Substitutions in a nanobody against a bacterial DUF1737 protein

The target is a bacterial DUF1737 domain-containing protein: MNEKQRVYRFLTGVDDATFCHRVTEALSKGWELHGSPSYAYDAEARVMKCGQAVTKLVEPFEYSRDVVLGEL

The starting nanobody, numbered sequentially along its chain, is: QVQLQESGGGLVQAGGSLRLSCKASGIALSTIFSTWYRQAPGKERELVALISTLGVTYTVDSVKGRFTISRDNVQNTVYLEMNNLKPEDTAVYYCNAIDDDNDRAYWGQGTQVTVSS

Folding the sequences together gives this model.
């Protein structure tokens, strides 16, 4: 069996077009949406915040704290 | 240790042009989203333009056709070219970089743009 490794990112940001573009670029790099988006008011910053989990299947690698997830 | 430093602001007459620069250290701008935001007195900070890691750009409707964002990966600098400036463009302009890998956002200290009529 060819084993792939799943990696995870939780993208977050303020509720403006920047968040949509960041998620879309992740999709264009092979990340897949995982679950529903999150949307919540940040009372300290007084802005709405968005969240979206994404996952990707990559060639196996040795996980370490030096891994740069966005470059997989 | 990531730092963003804006420059290029100033006073300009309506119809004029300015180019803002945002020089980064401690992070390569080619690996992250870079954005320009602005905040006028009494108003909330608003998105102006962004450039993705792939070089895809977006500008908001109010400045579309007048402002252009670009990135120089060798100089590690993001630019905002502002043409046909109007008094309503008067604001403090902030450079912002989003490091998705660390879920961190970095802000510059801002540069003032004042457009006189």
């Amino acid at each position: 069996m060819n084993e792939k490794q799943r990696v995870y990112r939780f993208l977050t940001g303020v509720d403006d077009a920047t968040f949509c573009h960041r998620v879309t670029e992740a999709l264009s790099k092979g990340w897949e949406l995982h679950g529903s988006p999150s949307y919540a008011y940040d009372a300290e910053a007084r802005v709405m915040k968005c969240g979206q989990a994404v996952t990707k299947l990559v060639e196996p690698f040795e996980y370490s704290r030096d891994v740069v997830l966005g470059e997989l | 240790q990531v730092q963003l430093q804006e420059s290029g602001g100033g006073l300009v007459q309506a119809g004029g042009s300015l180019r803002l620069s945002c020089k980064a250290s401690g992070i390569a701008l080619s690996t992250i989203f870079s954005t320009w935001y602005r905040q006028a007195p009494g108003k909330e900070r608003e998105l102006v333009a962004l450039i993705s890691t792939l070089g895809v750009t977006y500008t908001v409707d109010s400045v579309k056709g007048r402002f252009t964002i670009s990135r120089d990966n060798v100089q590690n600098t993001v630019y905002l070219e502002m043409n046909n400036l109007k008094p309503e463009d008067t604001a403090v302009y902030y450079c912002n970089a989003i490091d998705d890998d660390n879920d961190r956002a970095y802000w510059g200290q801002g540069t003032q743009v004042t457009v006189s009529s």

All structures and binding changes here are computational predictions, not measurements.

What happens when the nanobody takes L to V at positions 50 and 54 and Y to M at position 58 in CDR2, plus I to V at position 98 in CDR3? The mutant is computed to be strongly unfavorable. In the starting design, which remains the parent, these side chains cover the target's A17, T18, H21, R22, E25 and K29, a helical stretch. All four replacements are smaller, so lost packing is a plausible cause, but the mutant cannot be placed reliably on the target.

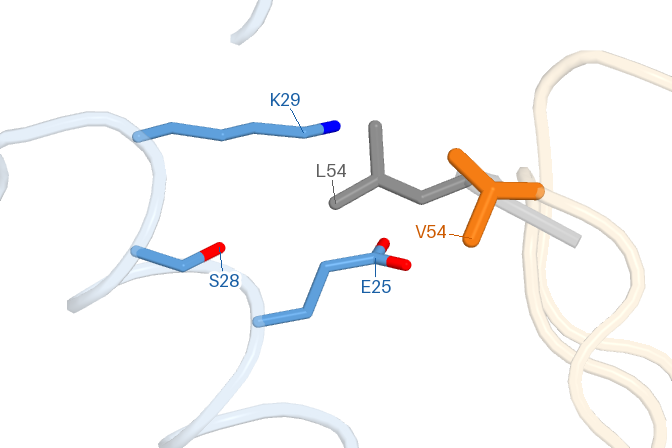
L to V at nanobody position 54, with the old side chain in gray, the new one in orange and target residues E25, S28 and K29 in blue. Each close-up shows one of several predicted models, with close polar atoms joined by dashes; a bond that most other predictions lack is treated as absent in the text.

How about T to N at position 53, Y to R at position 58, D to S at position 100 and D to R at position 101? This set is computed to be very unfavorable, with no dependable binding geometry. In the parent's CDR3, D100 forms a salt bridge with target R22, and D101 hydrogen bonds to the target backbone at L69 and G70. Removing both acids while adding two arginines may suit this surface poorly, though no single substitution can be blamed.

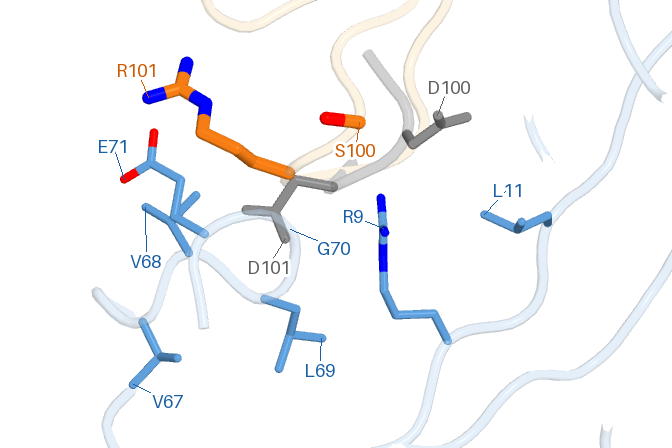
D to R at position 101 and D to S at position 100, overlaid on the parent's pose near target R9, L11, L69 and G70.

Does I to V at position 32, in CDR1, make a difference? It is computed to be about neutral, and the parent stays. Neither side chain makes lasting contact with the target, which probably explains why losing one methyl group matters so little, despite small shifts in the contacts of nanobody D100 and D101.

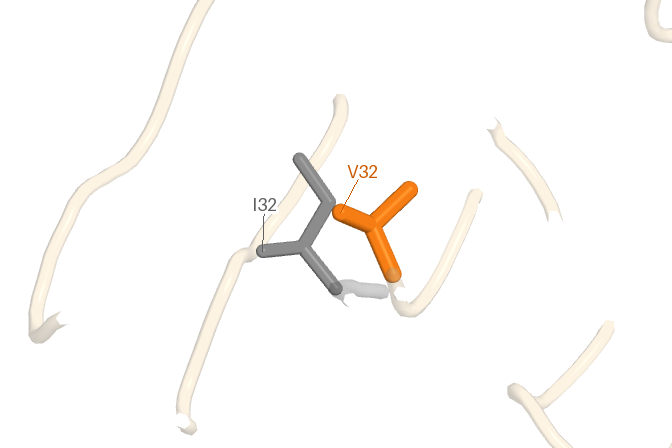
I to V at position 32, with no target residue near enough to draw.

What does D to F at position 103, in CDR3, do? The substitution is computed to be favorable, and this mutant becomes the parent. The aspartate has no stable partner on the target, whereas the phenylalanine rests against F10 in a target strand. The added contact between two aromatic residues may account for the gain.

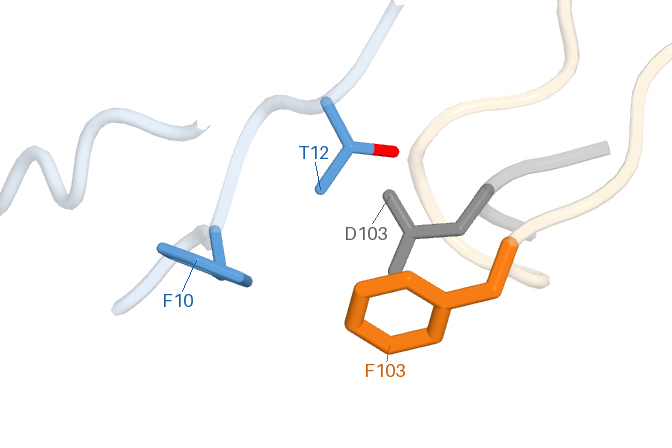
D to F at position 103, beside target F10 and T12.

What about T to N at position 53 on its own? Even alone, it is computed to be strongly unfavorable. The parent's T53 hydrogen bonds to target E25 and K29, and its backbone also bonds to E25. Asparagine is polar too, but it reaches farther and lacks the hydroxyl. The mutant yields no trustworthy pose, suggesting that this network depends on geometry as well as polarity.

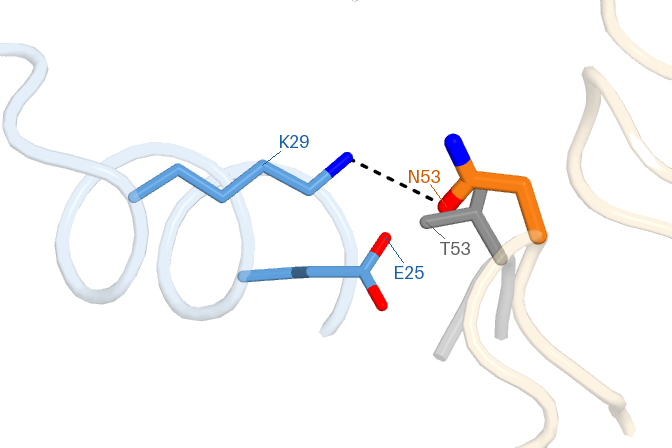
T to N at position 53, beside target E25 and K29.

How does F to Q at position 103 fare? The computed result is essentially unchanged, so the parent keeps F103. Packing against target F10 gives way to a hydrogen bond with that residue's backbone. One interaction seems to compensate for the other, so an aromatic ring is apparently optional here.

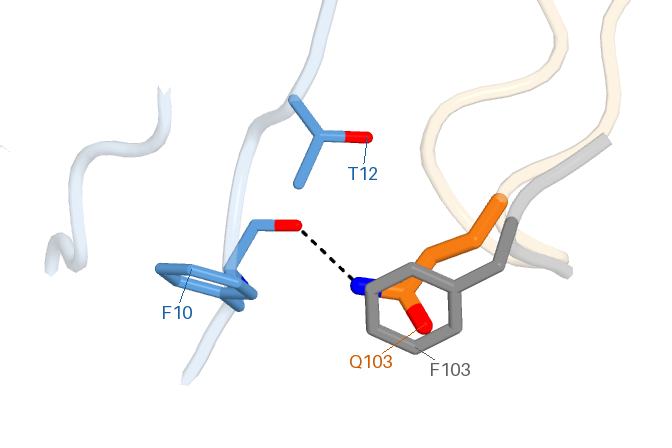
F to Q at position 103, near target F10 and T12.

What comes of combining S to G at position 34, L to F at position 50, F to G at position 103 and A to E at position 105? Together they are computed to be favorable, and all four pass into the new parent. In CDR2, F50 lies against target T18 and H21 as the leucine does, but offers a broader, flatter surface. In CDR3, E105 forms a salt bridge with target K49 where alanine has no regular partner, while G103 gives up the contact with target F10. Position 34, in CDR1, has no persistent contact either way. This mutant alone cannot show which substitutions supply the gain.

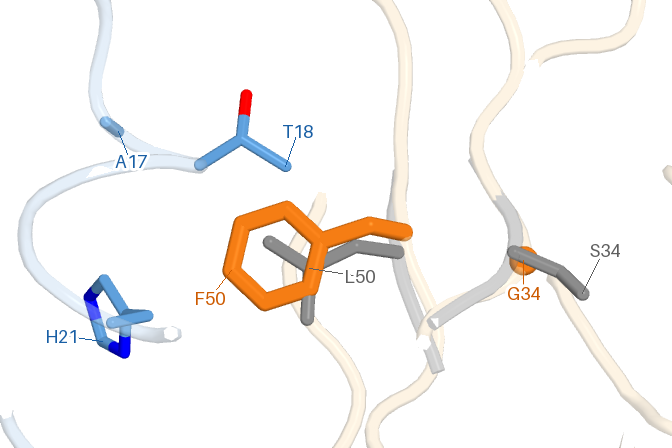
L to F at position 50 and S to G at position 34, with target A17, T18 and H21.

What if one of those is reversed, with F to L at position 50? The reversal is computed to be unfavorable, so F50 stays. Leucine still meets target T18 and H21, and nanobody Y58 even regains a contact with H21 that the parent lacks. Because nothing else is substituted, the comparison credits phenylalanine itself, perhaps because its ring covers this part of the helix more fully.

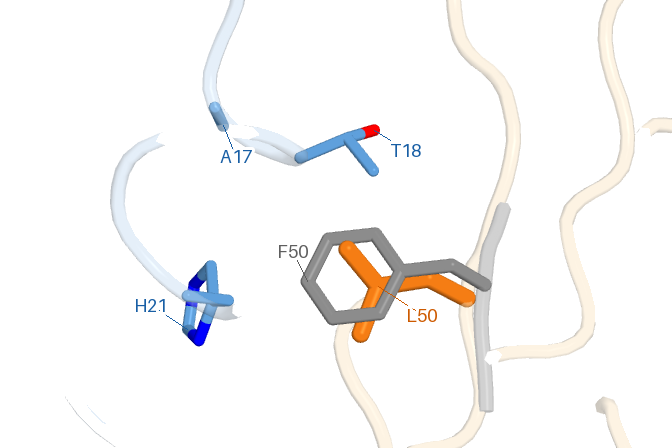
F to L at position 50, facing target A17, T18 and H21.

What is the effect of T to W at position 35, in CDR1? It is computed to be highly unfavorable. The parent's threonine only grazes target T18, and with tryptophan no convincing complex emerges. The likely reading is that there is too little room for a bulky double ring: a light contact need not mean a cavity waiting to be filled.

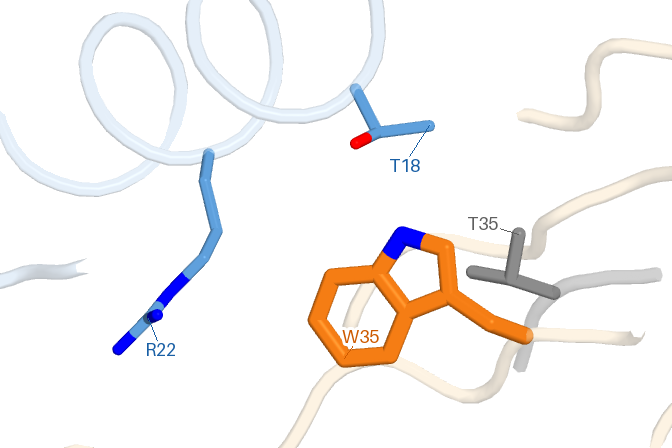
T to W at position 35, near target T18 and R22.

How does the parent respond to L to M at position 54, Y to K at position 58, I to M at position 98 and D to N at position 101? The combination is computed to be unfavorable by a wide margin. Both methionines keep their predecessors' packing partners, but position 54 loses its backbone hydrogen bond to target E25, and K58 loses the contact with target A17. In this parent, D101 forms a salt bridge with target R9 as well as bonding to the backbone of L69 and G70. Neutral N101 merely brushes target V67, V68 and L69, so the missing charge may be part of the cost.

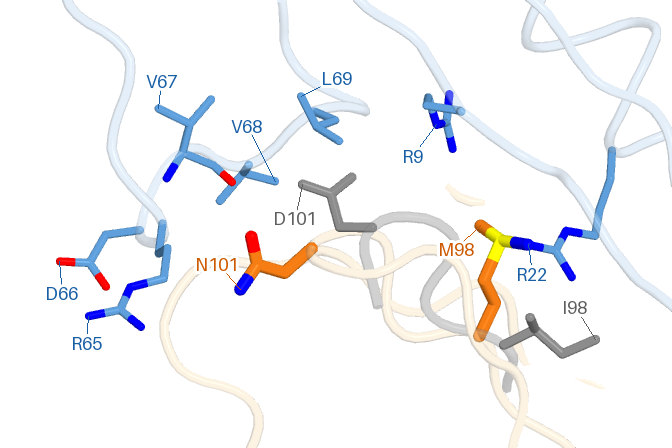
D to N at position 101 and I to M at position 98, with target residues including R9, R22, V68 and L69.

And G to S at position 34, F to L at position 50, L to T at position 54 and D to L at position 101? These too are computed to be strongly unfavorable. The shorter T54 hardly reaches target E25 and no longer lies against K29. L101, whose side chain can form neither a salt bridge nor hydrogen bonds, keeps only a faint contact with target L69. Both losses probably add to the penalty already seen for leucine at position 50, while S34 stays out of the interface.

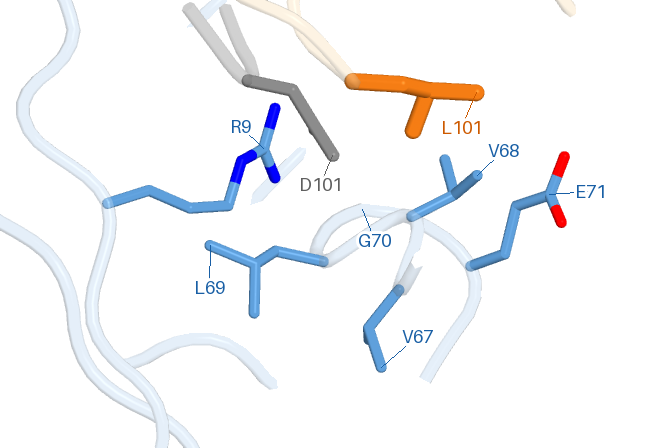
D to L at position 101, beside target R9 and the stretch from V67 to E71.

What does one added hydroxyl do, in F to Y at position 50? This small substitution is computed to be very unfavorable. Tyrosine keeps the packing against target T18 and H21 and adds a hydrogen bond to H21, while nanobody Y58 loses touch with target A17. These contacts do not readily explain so large a drop, but they show that an extra hydrogen bond is no guarantee of better predicted binding.

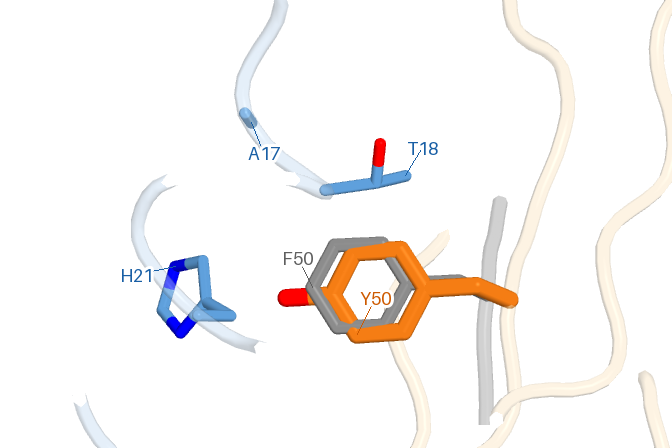
F to Y at position 50, next to target A17, T18 and H21.

How does D to Y at position 100 turn out? The computed effect is strongly unfavorable. The parent's D100 pairs with two target arginines, R9 and R22, and sits against L11. Tyrosine touches all three but forms neither salt bridge. Packing appears to be a poor replacement for a negative charge between two positive ones.

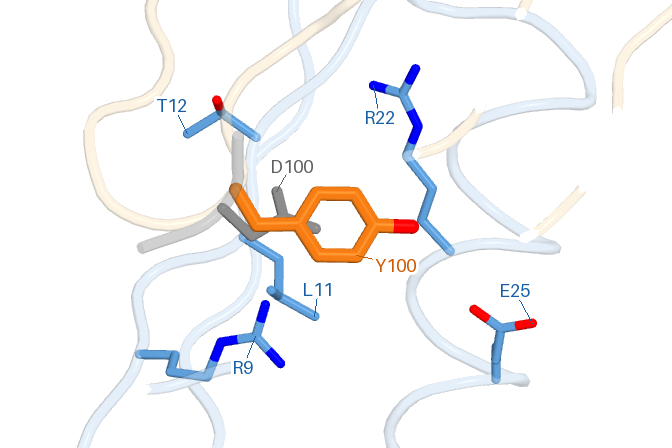
D to Y at position 100, among target R9, L11, T12, R22 and E25.

What follows from F to N at position 50, I to N at position 98, D to E at position 100 and D to G at position 101? The mutant is computed to be highly unfavorable, and its position on the target is uncertain. Polar asparagines replace the hydrophobic side chains that cover target T18, H21 and R22, and glycine removes the acid that engages target R9, L69 and G70. Any of these, or the longer acid at position 100, could contribute.

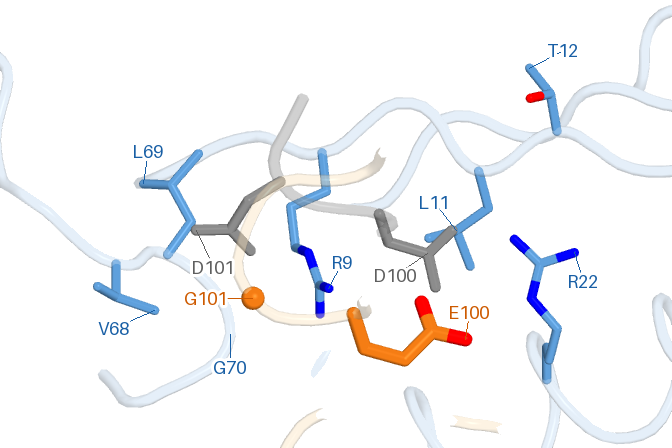
D to E at position 100 and D to G at position 101, overlaid on the parent's pose near target R9, R22, L69 and G70.

What if CDR2 takes F to W at position 50, S to E at position 52, L to V at position 54 and Y to R at position 58? Jointly, they are computed to be strongly unfavorable. The parent's S52 hydrogen bonds to target E25, so a glutamate there could bring two negative charges together, and tryptophan may crowd target T18 and H21. With no reliable structure of the complex, both ideas remain conjecture.

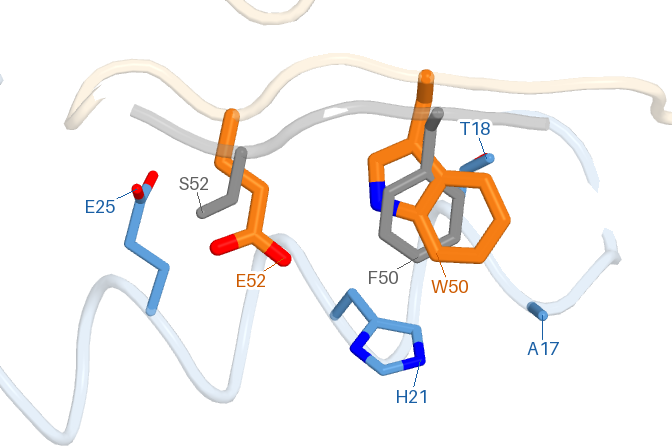
F to W at position 50 and S to E at position 52, with target A17, T18, H21 and E25.

Where do S to N at position 52, Y to L at position 58, D to E at position 100 and D to G at position 101 lead? The result is computed to be very unfavorable. N52 touches target E25 without the serine's hydrogen bond, and L58 meets target H21 instead of A17. E100 keeps both arginine salt bridges but brings its charge close to target E25, while G101 only skims target V68, L69 and G70. Repulsion and lost polar contacts plausibly share the blame.

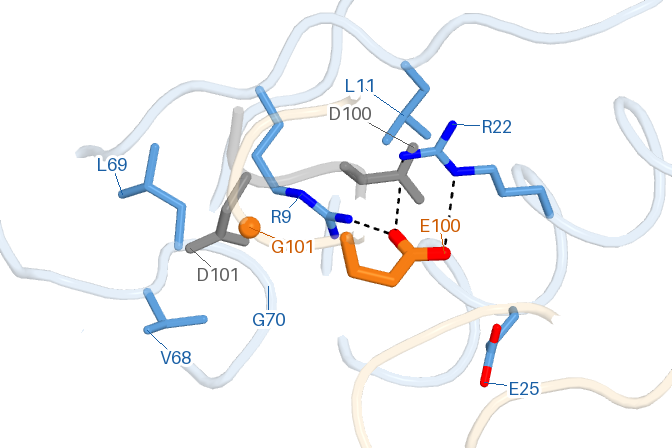
D to E at position 100 and D to G at position 101, near target R9, R22, E25 and L69.

What about L to Q at position 54, D to E at position 100, D to N at position 101 and E to D at position 105? Although mostly conservative, the set is computed to be strongly unfavorable. Q54 keeps the leucine's contacts, and E100 and D105 preserve their salt bridges. N101, however, retains only packing against target V68, losing the links to R9, L69 and G70. Nanobody F33 and the T53 backbone also lose contact with target E25, so the damage may extend beyond position 101.

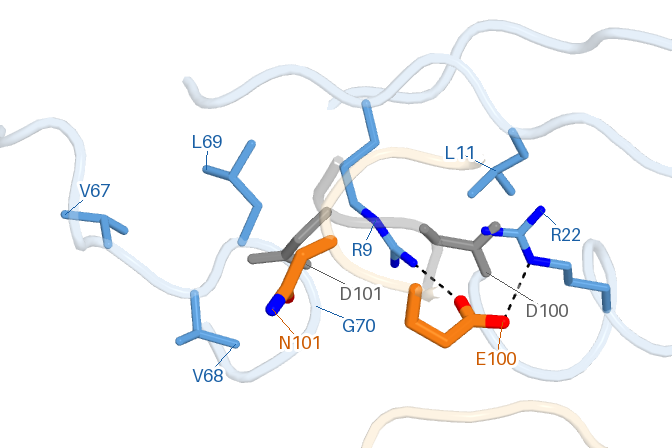
D to N at position 101 and D to E at position 100, with target R9, R22, V68, L69 and G70.

The best design overall carries S to G at position 34, L to F at position 50, D to G at position 103 and A to E at position 105: QVQLQESGGGLVQAGGSLRLSCKASGIALSTIFGTWYRQAPGKERELVAFISTLGVTYTVDSVKGRFTISRDNVQNTVYLEMNNLKPEDTAVYYCNAIDDDNGREYWGQGTQVTVSS

It is computed to be far more favorable than the start, and its interface is predicted with moderate confidence.

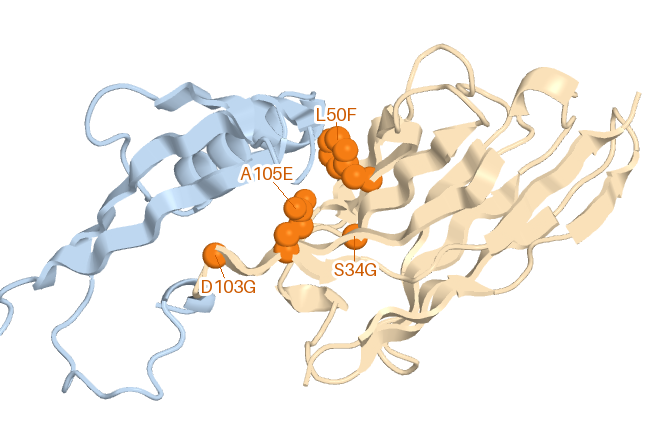
The final complex, with the target in pale blue, the nanobody in pale orange and the side chains that differ from the start as orange spheres.

Against this target, the predictions favor a binder that covers the helical face with nonpolar surface and meets the nearby basic residues with acids. Nanobody F33, F50, L54, Y58 and I98 provide that cover, while framework residues Y37 and L47 meet the target around D16. Position 50 does best with phenylalanine, ahead of both leucine and tyrosine. Small hydroxyl side chains at positions 52 and 53 suit target E25, with the direct evidence at T53.

In CDR3, the predictions favor aspartate at position 100 for target R9 and R22. They also appear to favor aspartate at position 101 for target R9 and the backbone of L69 and G70, and an acid at position 105 for target K49, though neither is tested alone. Position 103 accepts quite different side chains. The substitutions to avoid are tryptophan at position 35, tyrosine at position 50, asparagine at position 53, and those that strip the charge from position 100 or 101 or shrink several packing residues at once.